The target is a CSD domain-containing protein.

Target sequence: MVKGSIVSFDRTKGYGFVAPESGGEDVFVHVNDLLDDKSLMVPGRTVEFILDQGDRGPKASQVKVEWTERSRSRPEPRSLGAEADDADDMCDVLSVADLEHELTEMLLHAVPALPGSQILEVRKRVVALAQSHGWVDR

Starting binder sequence: SIYIQTTFQIILTIVLELAAYVAELRRQGFSRSQAERKMREKAEELAKRLHKESGGLVSEDEVRTIALSLAEFITKIAFAN

Computed backbone of the complex, before any changes:
């Protein structure tokens, strides 16, 4: 078992990242690998997990929120006033559709042997990761 | 084919590691241009490692092309705002 701190977790998309106490790269965690309720996955909290090594890199499994210090929850982050999400926010913002188009073009040129079904799977994973970090809207 | 499956696994590994890395670079407060440089350096490191792990089945140059392209793309979306 390894200890770490939750870096981010998107309860809607069902995944996030944990920074190991030992240092190194953040480790991916999926909601299906949680032993506790996903509502306990709050950035800054300490978790214990099994560091798993697959062909696709490190991931966390059997993720459990550390039991000892679980008597209160923090208030939501202080948000700067409710700024409207309107159509005028176009500076450097990528839509999901733009991301998918650009990624497909890149893969077709860089990896022409890759079957279309695998291109679609890569797109799905990149979109999910981008949404989990809030890098894209819709 | 084992080549295509290996290449696919390499791509997924690169995506996962680069997304985690650029998220860390953002948390540390690096500018977009600083992150772009660090992401290219990370992509070069990944290319050497993943080429070796494939047993040479996927050439280092091929992995590097994939890693650099993904690094540029992932950095762009991470800094889109």
């Amino acid at each position: 078992m390894v200890k770490g701190s939750i870096v981010s977790f998107d309860r809607t998309k069902g995944y996030g990242f944990v920074a190991p106490e030992s240092g190194g790269e953040d480790v991916f965690v999926h909601v299906n690998d949680l032993l506790d309720d996903k509502s306990l996955m709050v950035p800054g909290r300490t978790v214990e997990f099994i560091l798993d090594q697959g062909d696709r890199g490190p991931k966390a499994s059997q993720v459990k929120v550390e039991w000892t210090e679980r008597s209160r929850s923090r208030p939501e982050p202080r948000s700067l006033g409710a700024e409207a999400d309107d159509a005028d926010d176009m500076c450097d913002v990528l839509s999901v559709a733009d991301l998918e188009h650009e990624l497909t073009e890149m893969l077709l040129h860089a990896v022409p042997a890759l079957p279309g079904s695998q291109i679609l799977e890569v797109r799905k994973r990149v979109v999910a990761l981008a949404q989990s970090h809030g890098w894209v809207d819709r | 084919s084992i080549y295509i499956q290996t290449t696919f696994q390499i791509i997924l590994t690169i995506v996962l590691e680069l997304a985690a890395y650029v998220a860390e670079l953002r948390r540390q407060g690096f500018s977009r241009s600083q992150a772009e440089r660090k992401m290219r350096e990370k992509a070069e490191e990944l290319a050497k490692r993943l080429h070796k792990e494939s047993g040479g089945l996927v050439s280092e140059d091929e992995v590097r092309t994939i890693a650099l392209s993904l690094a540029e793309f992932i950095t762009k979306i991470a800094f889109a705002n």

Every structure and outcome here reflects a computed view of the interface, not a laboratory measurement.

## Candidate 1: R27→M and I77→M

R27→M with I77→M versus the starting binder, our first template: the advantage in predicted binding goes to the template. In binder helix 3, I77 rests against target L94, L99 and W135. The more flexible M77 trades target L94 for V126 and A130, and the binder shifts. Position 27, in helix 1, makes no lasting contact with either side chain. Branched isoleucine may seat the binder better, but the edits are not tested separately.

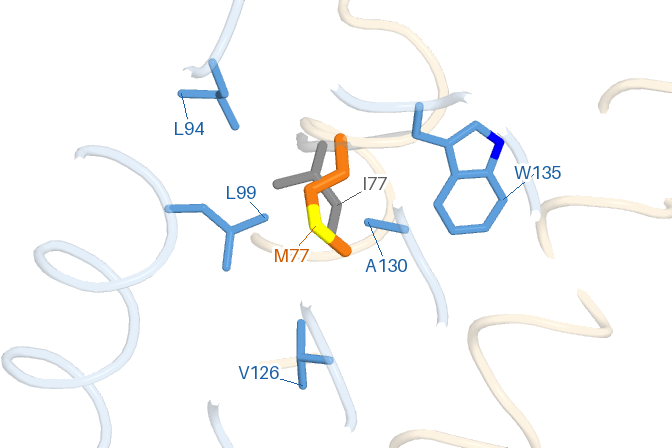
I77→M beside target L94, L99, V126, A130 and W135, with the old side chain gray, the new one orange and target residues blue. Dashes in these pictures mark polar contacts in a single prediction; the text goes by what most predictions agree on, which may be fewer bonds.

## Candidate 2: L16→D and L70→F

Predicted binding strength with L16→D and L70→F is higher than for the template. In helix 1, L16 only grazes target L129, whereas the negative D16 forms a salt bridge with target R125. In helix 3, L70 touches target M106, while the larger F70 also reaches L103, L107 and V122, and the pose adjusts. Charge pairing, fuller hydrophobic packing or both could explain the gain. Both edits enter the template.

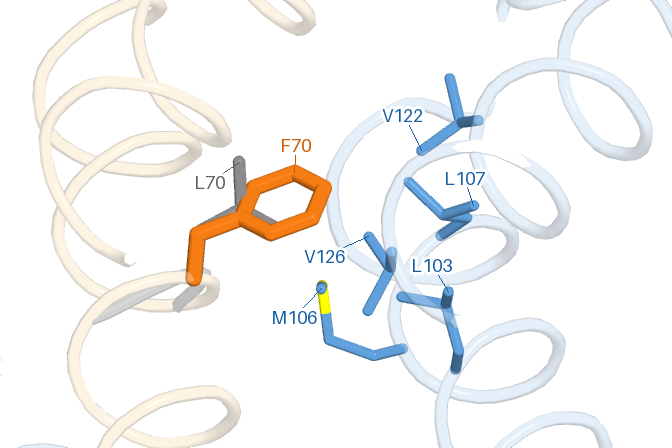
L70→F among target L103, M106, L107, V122 and V126, with the old binder overlaid on the new pose.

## Candidate 3: D16→Y and F73→Y

Against the target, the D16→Y and F73→Y candidate is predicted to perform far worse than the template. Y16 leans on target L129 and gives up the salt bridge to R125. Y73 keeps the ring's contacts with target L99, E102 and L103 and adds a hydrogen bond to E102. Elsewhere, binder F8 loses target L114, and binder F70 loses target L103. A new hydrogen bond evidently need not offset the losses around it.

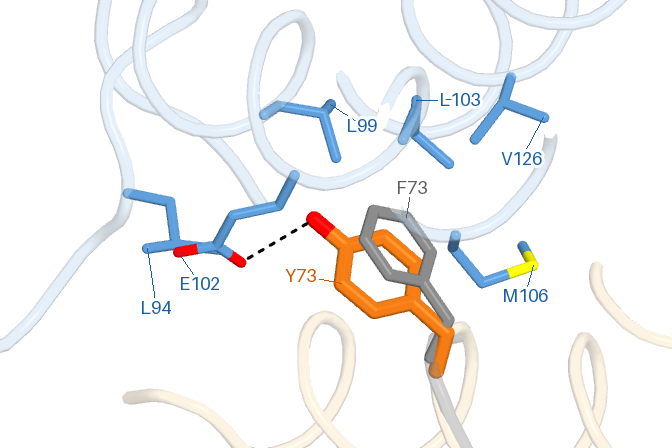
F73→Y near target L99, E102, L103 and M106.

## Candidate 4: F70→L and A78→L

F70→L with A78→L versus the template: a large advantage to the template in modelled binding. L70 keeps target M106 but lets go of L103, L107 and V122. Farther along helix 3, L78 meets target W135 as alanine does, and the binder moves. Lost packing at 70 and crowding at 78 are both plausible causes.

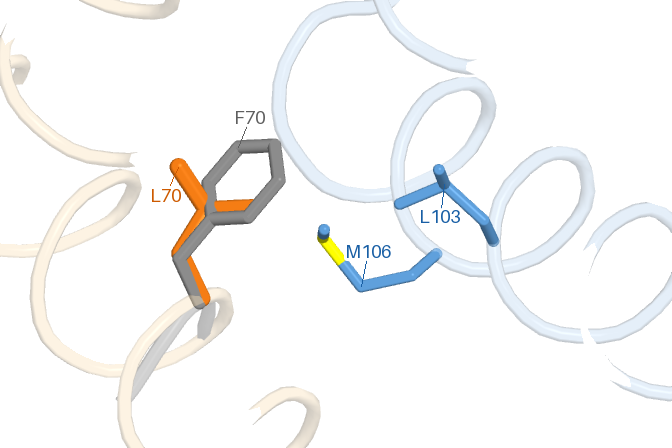
F70→L beside target L103 and M106, with the old binder overlaid on the new pose.

## Candidate 5: R37→K

Computed binding strength with R37→K seems level with the template, which keeps R37. This helix 2 position stays positively charged, and neither side chain holds on to the target. Binder A23 picks up target H133, to no evident benefit.

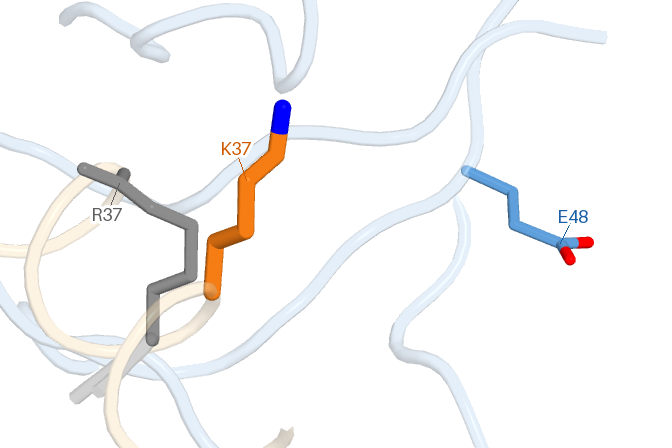
R37→K, shown with target E48.

## Candidate 6: I11→T

The I11→T candidate is predicted to perform better against the target than the template. In helix 1, I11 touches target V111, L114 and V122, while the smaller, more polar T11 keeps only V122. Binder T7, L12 and A23 gain target L114, V122 and H133 respectively, although binder F70 loses target L103 and binder I77 loses target L94. Trimming this side chain may let the rest of helix 1 settle against the target. T11 joins the template.

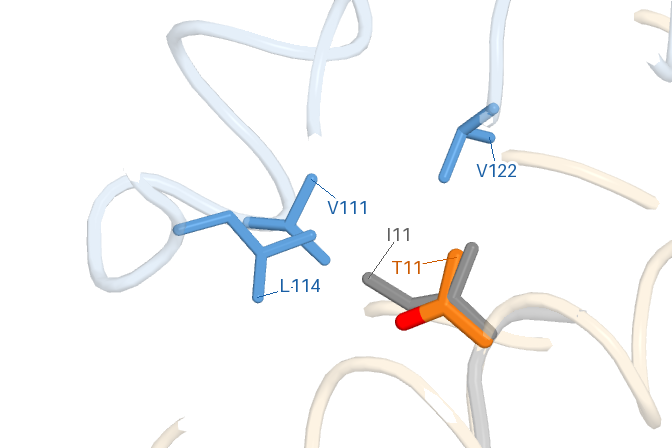
I11→T near target V111, L114 and V122, with the old binder overlaid on the new pose.

## Candidate 7: A19→V and I74→F

A19→V with I74→F versus the template: a tie in predicted binding. In helix 1, V19 adds target H133 to alanine's partners, L129 and W135. In helix 3, position 74 switches from target W135 to V126. Binder A23 exchanges target H133 for W135, while binder L12 and F70 lose target R125 and V122 respectively. Gains and losses appear to cancel, and neither edit is kept.

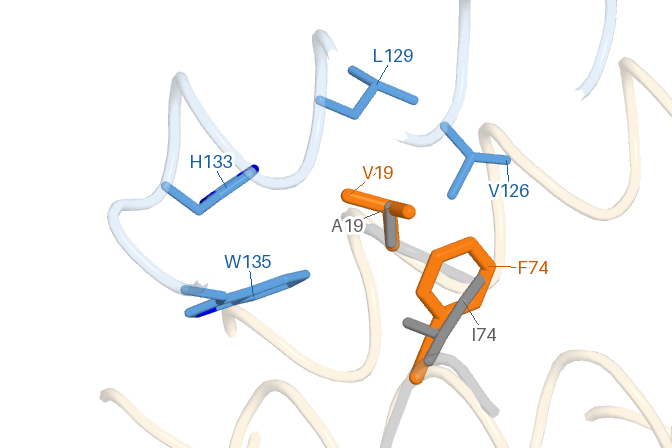
A19→V and I74→F around target V126, L129, H133 and W135.

## Candidate 8: L12→V and A19→M

Modelled binding strength with L12→V and A19→M looks level with the template. Shortening L12 in helix 1 preserves its contact with target R125 but loses V122. M19 keeps target L129 and W135 and extends to A130. Target W135 also gains binder A23 and R26 while losing I74. Extra reach at one position may balance reduced reach at the other, and the template stands.

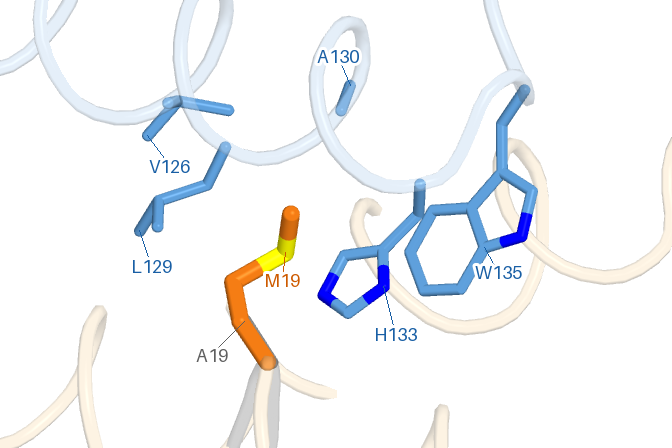
A19→M near target L129, A130, H133 and W135, with the old binder overlaid on the new pose.

## Candidate 9: D16→W and A19→F

The D16→W and A19→F candidate is expected to perform on par with the template. W16 exchanges the salt bridge to target R125 for contact with L129. F19 spreads beyond target L129 and W135 to V126, A130 and H133. Target W135 now meets binder A23 and R26 in place of I74 and I77. Broad aromatic packing may compensate for the missing charge pair, but neither edit carries forward.

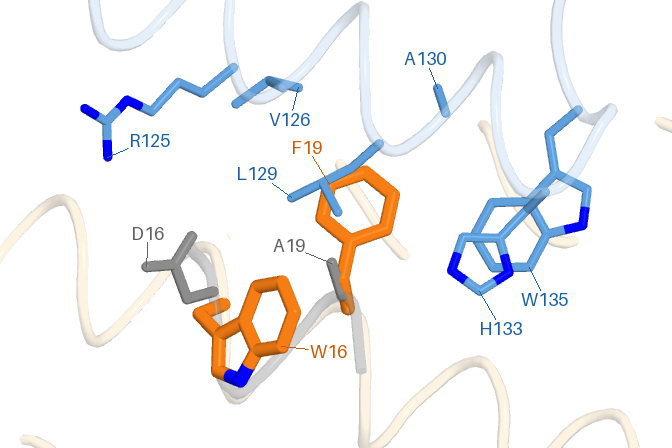
A19→F and D16→W along target R125, V126, L129, A130, H133 and W135.

## Candidate 10: F70→W

F70→W versus the template: predicted binding favors the template by a wide margin. W70 retains target M106, L107, V122 and V126 and adds L103. Meanwhile, binder A19 loses target L129, and binder A23 gains target W135. These contacts hardly explain so large a drop, though tryptophan may be too bulky to fit this hydrophobic patch without strain.

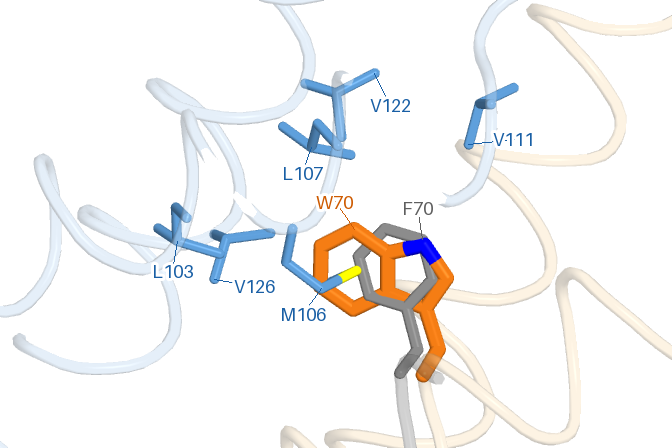
F70→W among target L103, M106, L107, V111, V122 and V126.

## Candidate 11: F8→K

Predicted binding strength with F8→K is lower than for the template. In helix 1, the F8 ring lies across target L114, Q118, E121 and V122. K8 keeps target Q118 and forms a salt bridge with E121, but abandons the nonpolar L114 and V122. Binder A23 also loses target H133. The new charge pair, which must compete with water, probably cannot repay the lost hydrophobic cover.

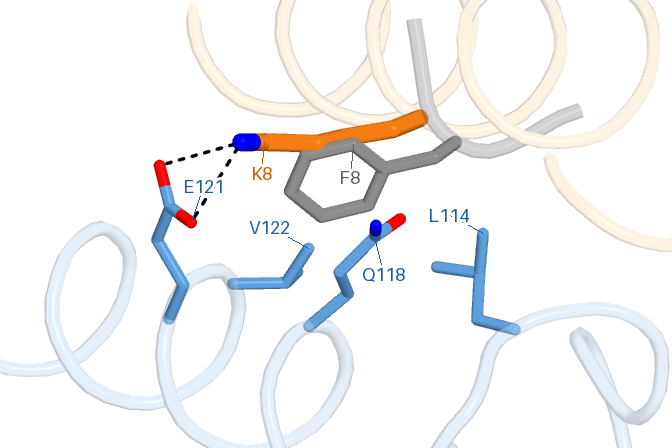
F8→K beside target L114, Q118, E121 and V122.

## Candidate 12: T7→L and F70→L

Against the target, the T7→L and F70→L candidate is predicted to perform better than the template. In helix 1, T7 touches target L114, and the hydrophobic L7 adds V111 in the same loop. L70 retreats to target M106, giving up L107, V122 and V126. Target W135 gains binder A23 and loses I74.

Better cover of the loop is a plausible source of the gain, though it is not isolated. The result also shows that F70 is dispensable in this setting, which casts suspicion on A78→L in candidate 4. Both L7 and L70 enter the template.

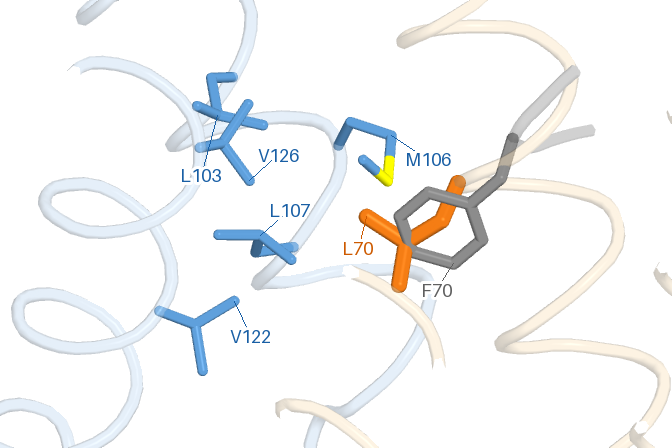
F70→L near target L103, M106, L107, V122 and V126.

## Candidate 13: K76→R and A78→L

K76→R with A78→L versus the template: advantage to the template in computed binding. In helix 3, R76 preserves lysine's salt bridge with target E102, and L78 still touches target W135. However, the binder repositions, its A23 leaving target H133 and W135 as its I74 regains W135. As in candidate 4, leucine at 78 accompanies a displaced pose, suggesting that space there is tight.

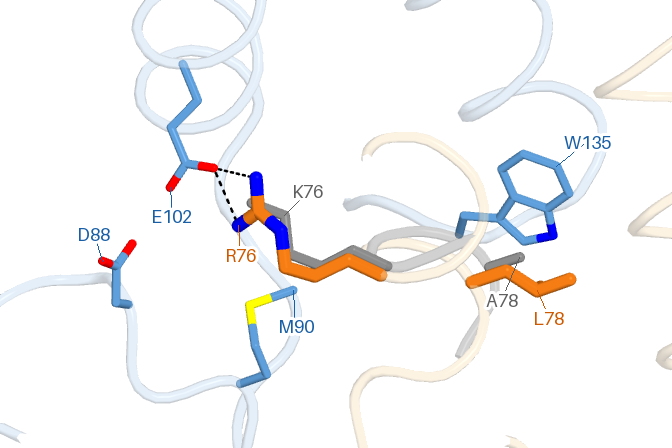
K76→R and A78→L with target D88, M90, E102 and W135, the old binder overlaid on the new pose.

## Candidate 14: F8→L and F73→Y

Expected binding strength with F8→L and F73→Y falls below the template's. L8 keeps target L114 and Q118 but no longer reaches E121 or V122. Y73 retains target L99, E102, L103 and M106 and again hydrogen bonds to E102. Target W135 swaps binder A23 for I74. Reduced cover at 8 would agree with candidate 11, but the tyrosine hydroxyl, which is costly to pull out of water, could also contribute.

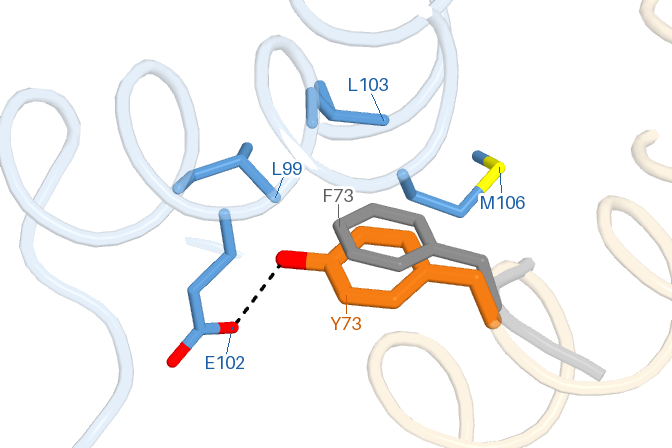
F73→Y beside target L99, E102, L103 and M106.

## Candidate 15: I4→W and V15→R

The I4→W and V15→R candidate is predicted to perform far worse than the template. In the template's helix 1, I4 sits against target P115 and V15 against target V126. The candidate cannot be placed reliably, so its contacts are unknown. Forcing a long, charged arginine onto a nonpolar surface is a likely problem, although tryptophan's bulk may matter too.

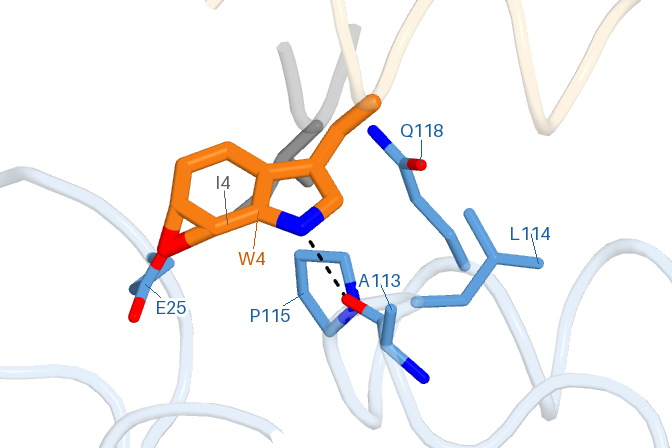
I4→W with target E25, A113, L114, P115 and Q118.

## Candidate 16: A19→V and A78→F

A19→V with A78→F versus the template: the template has the advantage in predicted binding. V19 keeps alanine's contacts with target L129 and W135, while F78 extends from target W135 to L99, V126 and A130. The pose changes and binder R26 gains target W135, but binder A23 and S69 lose target H133 and M106 respectively. The salt bridge from binder K76 to target E102 also breaks. Since V19 appears in an earlier tie, bulk at 78 is the likelier cause.

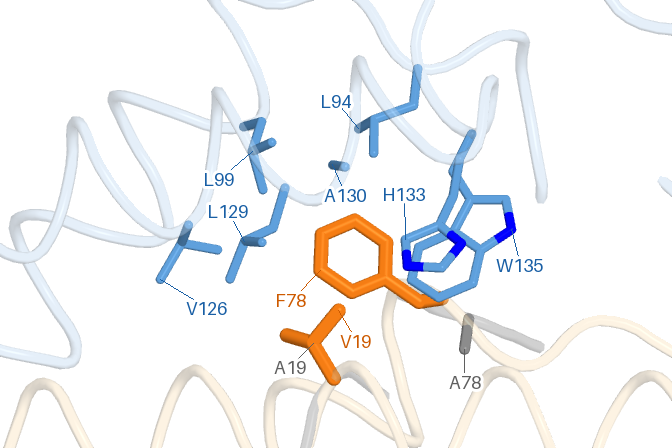
A78→F and A19→V near target L99, V126, L129, A130 and W135, with the old binder overlaid on the new pose.

## Candidate 17: Q5→Y

Modelled binding strength with Q5→Y seems level with the template. In helix 1, Q5 only brushes target Q118, and Y5 finds no stable partner. Although the pose moves, this position appears peripheral, and the template keeps Q5.

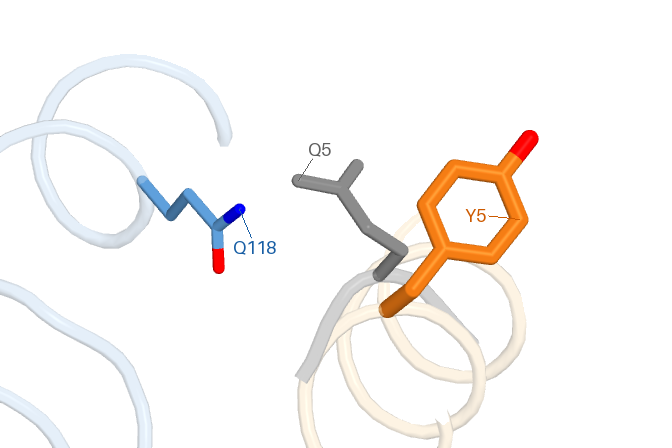
Q5→Y, shown with target Q118.

## The final design

Candidate 12 is the best design overall, with a confidently modelled interface and far better predicted binding than the start. Its net edits are T7→L, I11→T and L16→D, with position 70 back at leucine.

Final binder sequence: SIYIQTLFQITLTIVDELAAYVAELRRQGFSRSQAERKMREKAEELAKRLHKESGGLVSEDEVRTIALSLAEFITKIAFAN

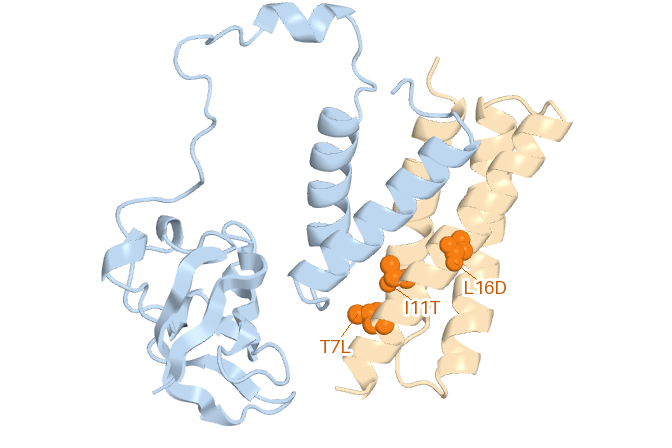
The final complex, with the target pale blue, the binder pale orange and side chains that differ from the start as orange spheres.

## What this target wants

The predictions favor a mostly hydrophobic face built from binder helices 1 and 3. At one end, binder I4, L7 and I66 cover the target loop around V111, L114 and P115. Nearby, single edits support aromatic F8 over lysine and the smaller T11 over isoleucine. Binder L12 and V15 continue the nonpolar strip over target V122 and V126, while binder L70, F73 and I77 cover target M106, L103 and L99.

Charge pairs flank this face, binder D16 with target R125 and binder K76 with target E102, although neither is tested alone. Around target W135, binder position 19 seems to tolerate larger hydrophobic residues with no clear gain, whereas 78 appears to need a small one.

The predictions argue against tryptophan at 70 and lysine at 8. With less certainty, because the edits come in pairs, they also disfavor arginine at 15, tyrosine at 73 and bulk at 78. What they favor is a side chain sized to its site, even when a larger one would touch more of the target.